The target is an antibiotic biosynthesis monooxygenase from Nakamurella, or possibly one domain of it.

Target sequence: MFVLVAHFRVQGSDSVQIPPEAVEPLALLAASPDCLRLHFAHSTESAERFVLVAEFESAASYRRALAPWPIRMTVIPWLSTAEPQNTEVSEVLFAALDGTVVVSEPTVPEPGR

Starting binder sequence: SEEEEKEEDIYELFDLYEKDFNAQLKRANELIEKYKDKPEVAEDMLAVKIWLKKGVPISFIMKIFGLNRAQ

Predicted starting complex, target first:
């Protein structure tokens, strides 16, 4: 299981509504058969901040989700506006749903330097 | 390997001087033609060209292709 986390800052925003520029990218990514689950949320602590959390079965599934032309044209440019230092794909090591816990062994090699 | 060659071509494209945008576009077009018999790679080169024109940061394009080599 892999998770994409992306953090967005909409400078000057005090709106809790989904930013207009995010509507189509979210719909396209959510429609991907490789995207198992997606949340887009507004921060309760910072009015300008939003977070995308999207789940994929594997690293290959994530890469496959980014291959279709509509994703390349619409989702990738929008996603590139996220804060780079805190936006990445991570391997899920510990997951819990309704008190059921799954612990996973790491499969990803250490990142290159 | 094919993947290593693709990665090297992408790094070369990024090594072109930023303010020489016409040279970058010309090289991107050459890479699309170079890979005409490998549609998936050619589509990747086309995507890179379009993202550069849209102002997608190079660092983000590197993340998409999983590139983290120092150059």
């Amino acid at each position: 299981m892999f998770v994409l986390v992306a953090h967005f800052r909409v400078q000057g925003s005090d709106s809790v509504q989904i930013p207009p520029e995010a509507v189509e990218p979210l719909a396209l990514l959510a429609a991907s058969p490789d995207c198992l689950r997606l949340h887009f949320a507004h921060s309760t602590e910072s009015a300008e901040r939003f977070v995308l959390v999207a789940e994929f079965e594997s690293a290959a599934s994530y890469r496959r989700a980014l291959a279709p032309w509509p994703i390349r044209m619409t989702v990738i440019p929008w996603l590139s506006t996220a804060e780079p230092q805190n936006t990445e794909v991570s391997e899920v090591l510990f997951a819990a749903l309704d008190g059921t816990v799954v612990v996973s062994e790491p499969t990803v090699p250490e990142p290159g330097r | 390997s094919e993947e290593e060659e693709k990665e090297e071509d992408i790094y070369e494209l990024f090594d072109l001087y930023e303010k020489d945008f016409n040279a970058q576009l010309k090289r991107a077009n050459e890479l699309i033609e170079k890979y005409k018999d490998k549609p998936e790679v050619a589509e990747d080169m086309l995507a890179v060209k379009i993202w550069l024109k849209k102002g997608v940061p190079i660092s983000f394009i590197m993340k998409i292709f999983g590139l983290n080599r120092a150059q």

All structures and binding effects described here are predicted, and none has been measured.

How should the binder mutant A47Y rank against the starting design, our first baseline? Below it, in predicted binding. Ala47, in the binder's third helix, rests against the target's Trp69 and Arg72. Tyrosine also reaches target Met73, but the binder's Leu46 and Ile50 both lose touch with Trp69. Its polar hydroxyl may sit poorly in this largely nonpolar patch.

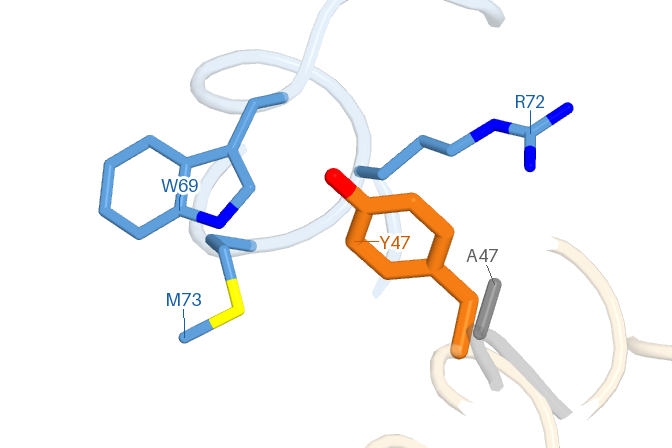
The A47Y change beside target Trp69, Arg72 and Met73, with the old side chain in gray, the new one in orange and target residues in blue. In every panel, a dashed line is a polar contact in that particular model; some don't hold up in repeat predictions, and the text doesn't count them.

Following I50V, how does the binder compare with the baseline? It is predicted to bind comparably. Ile50, a turn further along the same helix, touches the target's Trp69 and Met73, while the shorter valine keeps only Met73. The contact with Trp69 from this position seems dispensable. The baseline stays as it is.

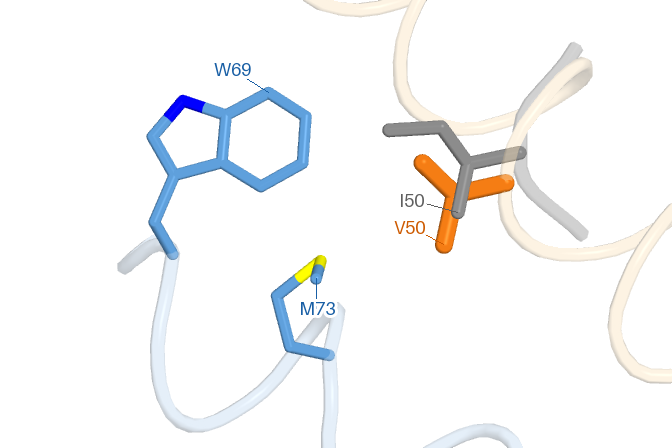
The I50V change, with target Trp69 and Met73.

Does the binder attach better after A47F? Yes, according to the prediction, and this mutant becomes the baseline. Phenylalanine keeps alanine's contacts with target Trp69 and Arg72 and adds Met73. The binder's Glu43 now meets Trp69 too, while Ile50 no longer does. Tyrosine reached the same target residues and differs only by its hydroxyl, which suggests that this site welcomes a ring provided it is wholly nonpolar.

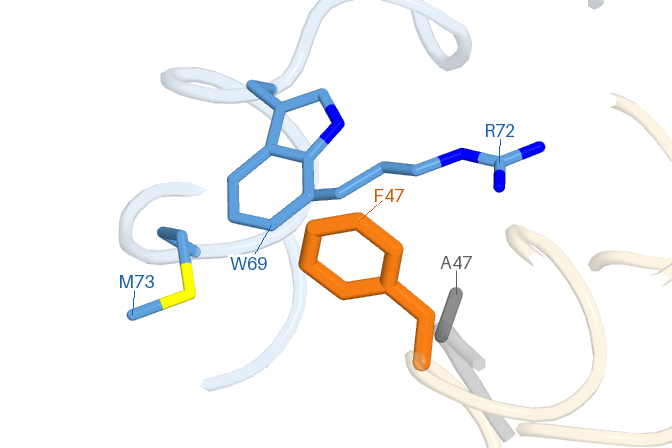
The A47F change, with target Trp69, Arg72 and Met73.

After V56T, how well does the binder bind? Probably about as well as before, and the change is not kept. Val56, in the loop after the binder's third helix, lies against the target's Pro77 and Ser80. Threonine only grazes them, but its similar size and branched shape may be enough here.

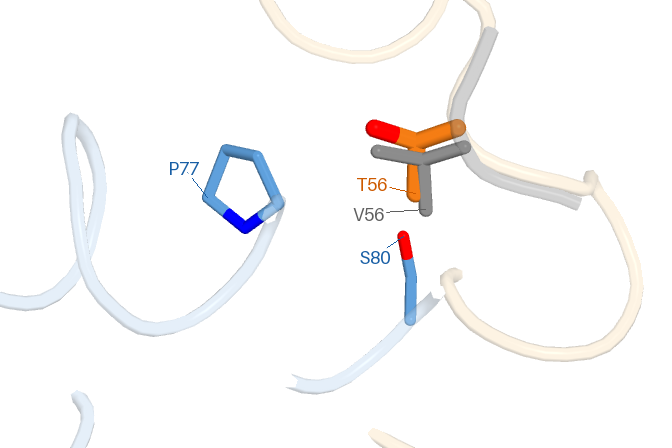
The V56T change, with target Pro77 and Ser80.

Is F47M positive, negative or neutral for affinity? Negative, the prediction says, so Phe47 stays. Methionine touches the same target residues, Trp69, Arg72 and Met73, and the binder's Ile50 even regains Trp69. The difference may lie in the quality of the fit, since a flexible chain lacks the broad, rigid face of an aromatic ring.

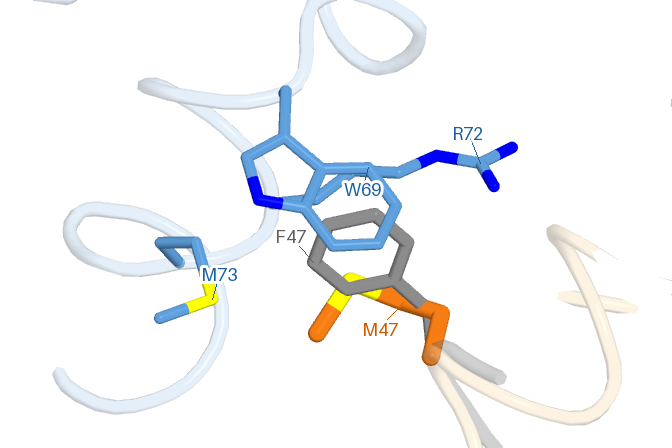
The F47M change, with target Trp69, Arg72 and Met73.

Where does N29D rank against the baseline? Above it in predicted binding, so Asp29 is carried forward along with Phe47. This position is in the binder's second helix, and neither asparagine nor aspartate makes a lasting contact with the target. The added negative charge might act through the binder's own fold, but the contacts do not explain the gain.

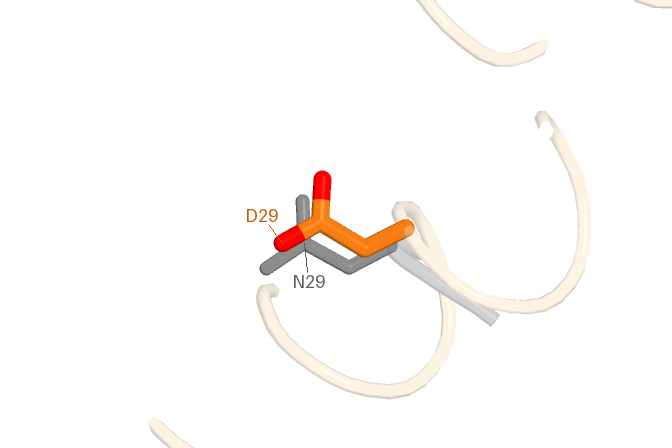
The N29D change, with no target residue near enough to be drawn.

How does the binder compare with the baseline once it carries W51D? It is predicted to bind far worse. Trp51, in the binder's third helix, lies against the target's Arg72 and Ile76 and donates a hydrogen bond to the backbone of Arg72. With aspartate, the model finds no reliable placement for the binder. A small, charged side chain can supply neither the broad nonpolar surface nor the hydrogen bond donor, which may be why.

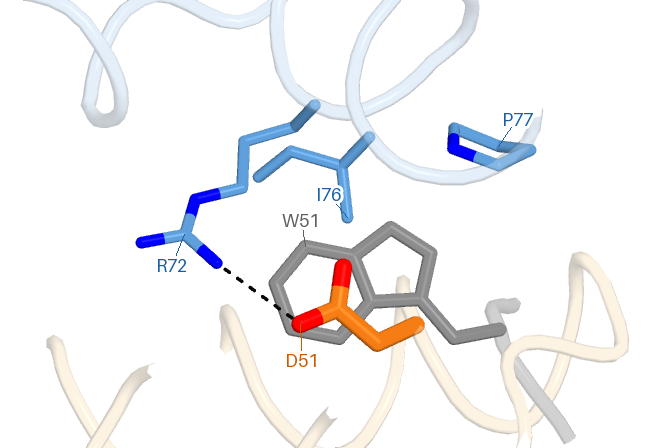
The W51D change, with target Arg72, Ile76 and Pro77.

Does W51F make the binder attach better? No, it is predicted to attach far less well, and Trp51 stays. Phenylalanine still touches target Arg72 and Ile76, but the hydrogen bond to the Arg72 backbone is gone. An aromatic ring alone appears insufficient: the site probably needs tryptophan's ring NH, and perhaps its larger surface too.

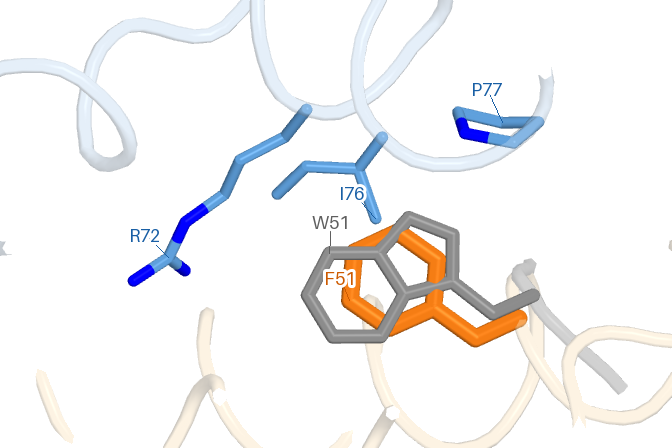
The W51F change, with target Arg72, Ile76 and Pro77.

How well does the binder bind after E43W? Probably less well than before, so Glu43 remains. In the baseline, this third-helix glutamate rests on the target's Trp69. Tryptophan keeps that contact and adds a hydrogen bond to the backbone of target Ala67. Elsewhere, the binder's Lys54 gains target Met73, while its Leu46 loses Trp69. That loss, or the removal of a negative charge near target Arg72, may outweigh the new contacts.

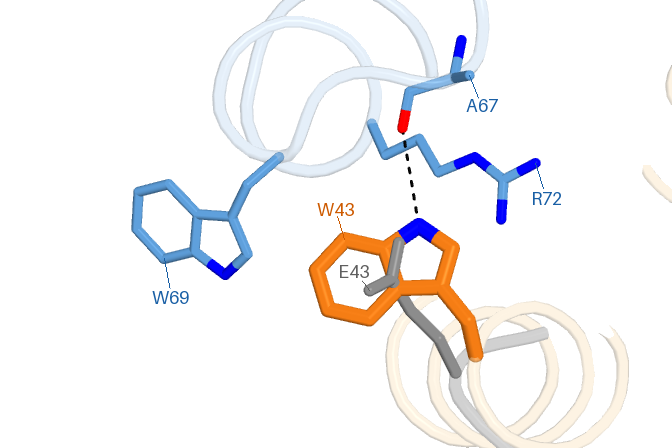
The E43W change, with target Ala67, Trp69 and Arg72.

Would you rate E40D as positive, negative or neutral for affinity? Most likely neutral, by prediction, and the baseline is unchanged. Glu40 belongs to the binder's third helix but has no persistent contact with the target, and neither does aspartate. Shortening such a side chain while keeping its charge plausibly disturbs little.

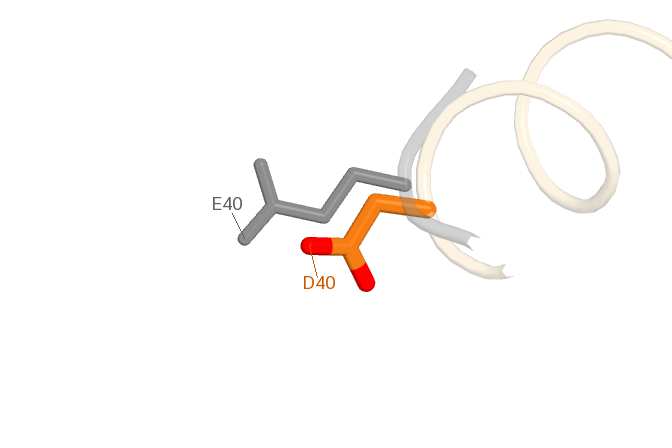
The E40D change, with no target residue within drawing range.

How should Q24F be ranked against the baseline? Its predicted binding is better, and Phe24 joins Asp29 and Phe47 in the new baseline. Neither glutamine nor phenylalanine at this position in the binder's second helix engages the target consistently, so the contacts leave the result unexplained. Better packing within the binder is one possibility.

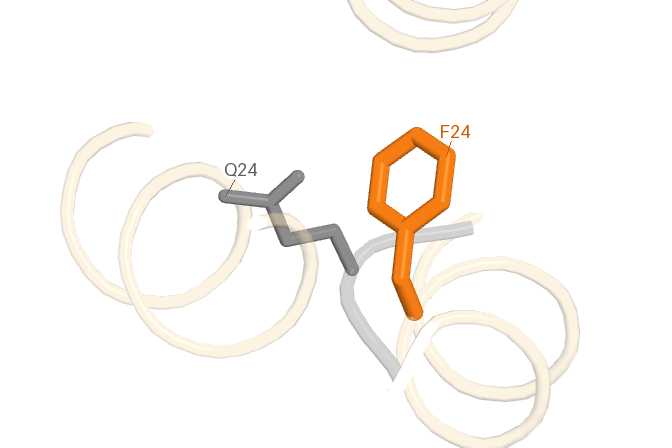
The Q24F change, with no target residue close enough to appear.

Following F47V, how does binding compare with the baseline? It is predicted to be worse, and Phe47 is retained. Valine still touches the target's Trp69 and Arg72 but falls short of Met73, and the binder's Ile50 returns to Trp69 without making up the loss. Together with the methionine mutant, this suggests that being nonpolar is not enough here, and that the ring's reach and shape both matter.

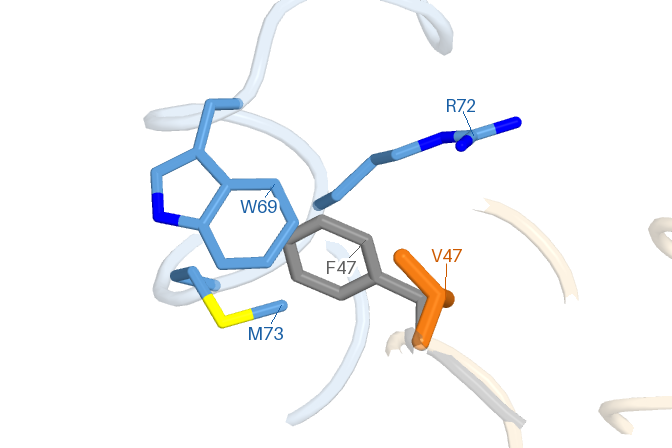
The F47V change, with target Trp69, Arg72 and Met73.

After F60S, does the binder hold the target better? No, its predicted hold is far weaker, so Phe60 stays. From the binder's fourth helix, the phenylalanine covers the target's Ile76, Leu79 and Ser80. Serine manages only a glancing contact with Ser80. Leaving the nonpolar Ile76 and Leu79 without that ring probably removes a main anchor of the interface.

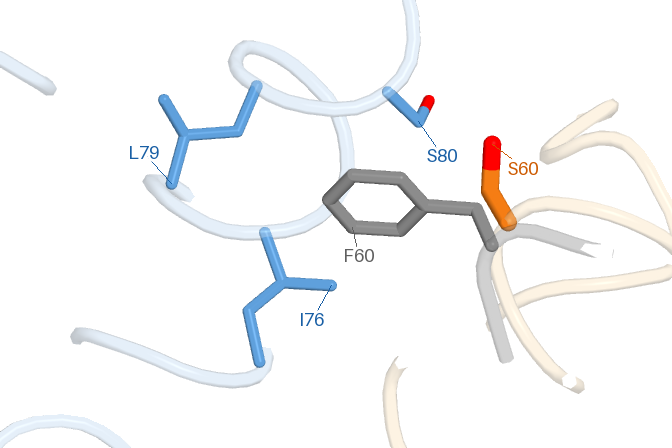
The F60S change, with target Ile76, Leu79 and Ser80.

With D44Q, how well does the binder bind? Less well than before, in the model, and the change is dropped. Asp44, in the binder's third helix, forms a salt bridge with the target's Arg72. Glutamine is polar but uncharged, and makes no lasting contact with the target. The negative charge facing that arginine seems to be what counts.

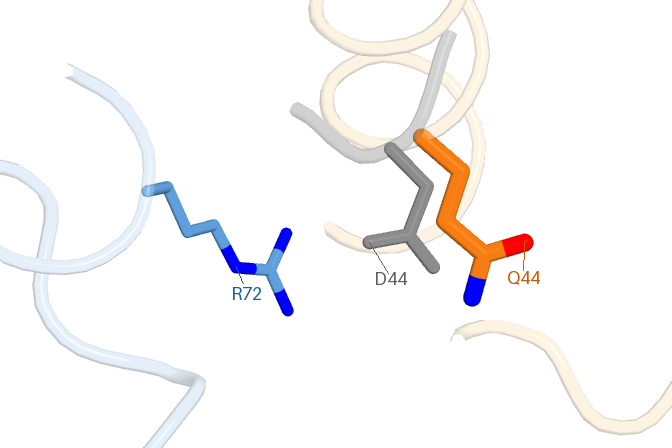
The D44Q change, with target Arg72.

Is the effect of K54I on affinity positive, negative or nil? Strongly negative, as predicted, so Lys54 is kept. Near the end of the binder's third helix, the lysine leans on the target's Pro77. With isoleucine, the binder has no dependable modelled position, so there are no new contacts to interpret. Lysine's long, flexible chain and charged tip may suit this spot in a way that a short, branched side chain cannot.

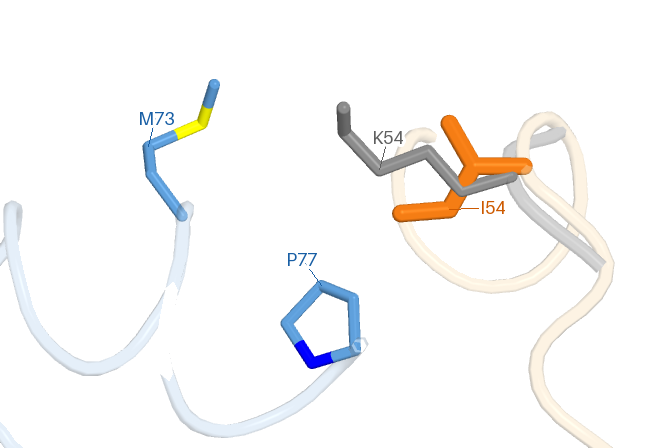
The K54I mutant laid onto the earlier design's pose, with target Met73 and Pro77.

Where does V56W stand relative to the baseline? Far below it in predicted binding, and Val56 remains. Valine fits against the target's Pro77 and Ser80, whereas the tryptophan mutant cannot be placed on the target with confidence. Since the similarly sized threonine was tolerated, the likely problem is too much bulk for this loop position.

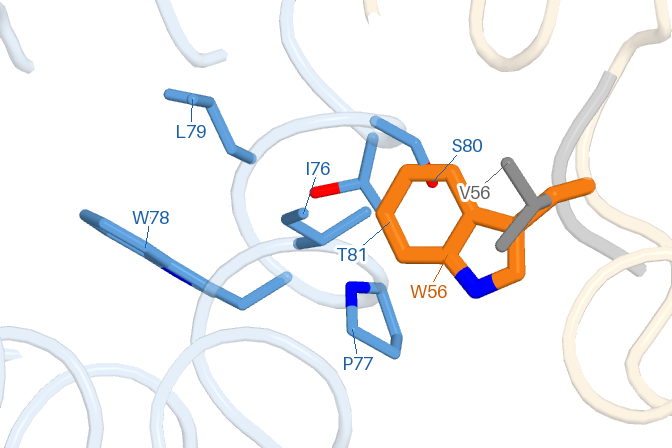
The V56W mutant laid onto the earlier design's pose, with the target stretch from Ile76 to Thr81.

After P57N, how does the binder compare with the baseline? It is predicted to bind worse, so Pro57 stays. Both proline and asparagine merely brush the target's Ser80, and the contacts do not account for the difference. Proline restricts backbone motion, so it may steady the binder's loop between Val56 and Phe60.

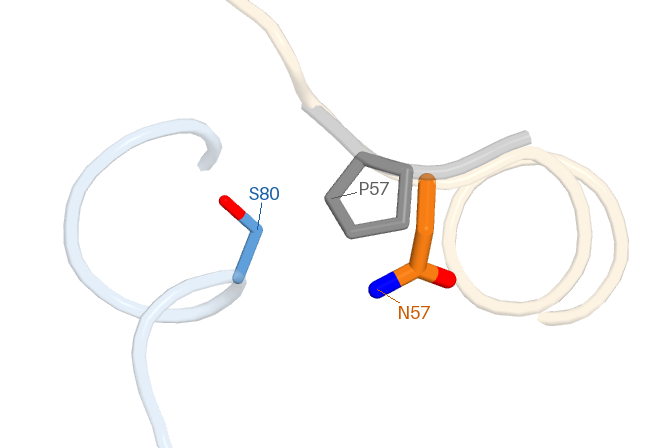
The P57N change, with target Ser80.

The best design overall carries Q24F+N29D+A47F. It is predicted to bind far better than the starting design, and its interface is modelled with confidence.

Final binder sequence: SEEEEKEEDIYELFDLYEKDFNAFLKRADELIEKYKDKPEVAEDMLFVKIWLKKGVPISFIMKIFGLNRAQ

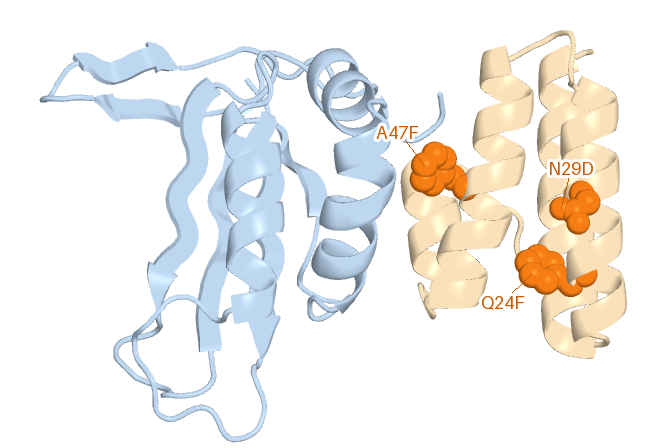
The whole final complex, with the target in pale blue, the binder in pale orange and the side chains that differ from the start as orange spheres.

What, then, does this target want from a binder? The predictions favor covering its helical surface from Trp69 to Ser80 with three aromatic side chains. Binder position 47 does best with phenylalanine, against target Trp69, Arg72 and Met73. Position 51 calls for tryptophan, which touches target Arg72 and Ile76 and hydrogen bonds to the Arg72 backbone. Position 60 favors a large nonpolar group such as phenylalanine over target Ile76, Leu79 and Ser80.

Around this core, the predictions favor the binder's acidic Glu43 and Asp44, both of which form salt bridges with target Arg72 in the final design. They also favor lysine at binder position 54, a compact side chain at 56 and proline at 57, while 50 accepts isoleucine or valine. The binder's Leu46 on target Trp69, Ile64 on target Ile76, and Lys63 hydrogen bonded to the backbone of target Thr87 complete the modelled interface, though none was varied. Away from the target, the binder's Phe24 and Asp29 help for reasons the contacts do not reveal.

The largest predicted losses, and so the main things to avoid, come from replacing the binder's Trp51, shrinking Phe60 to serine, putting isoleucine at 54 or crowding 56. The predictions also disfavor tyrosine, methionine or valine in place of Phe47, and giving up the negative charges near the target's Arg72.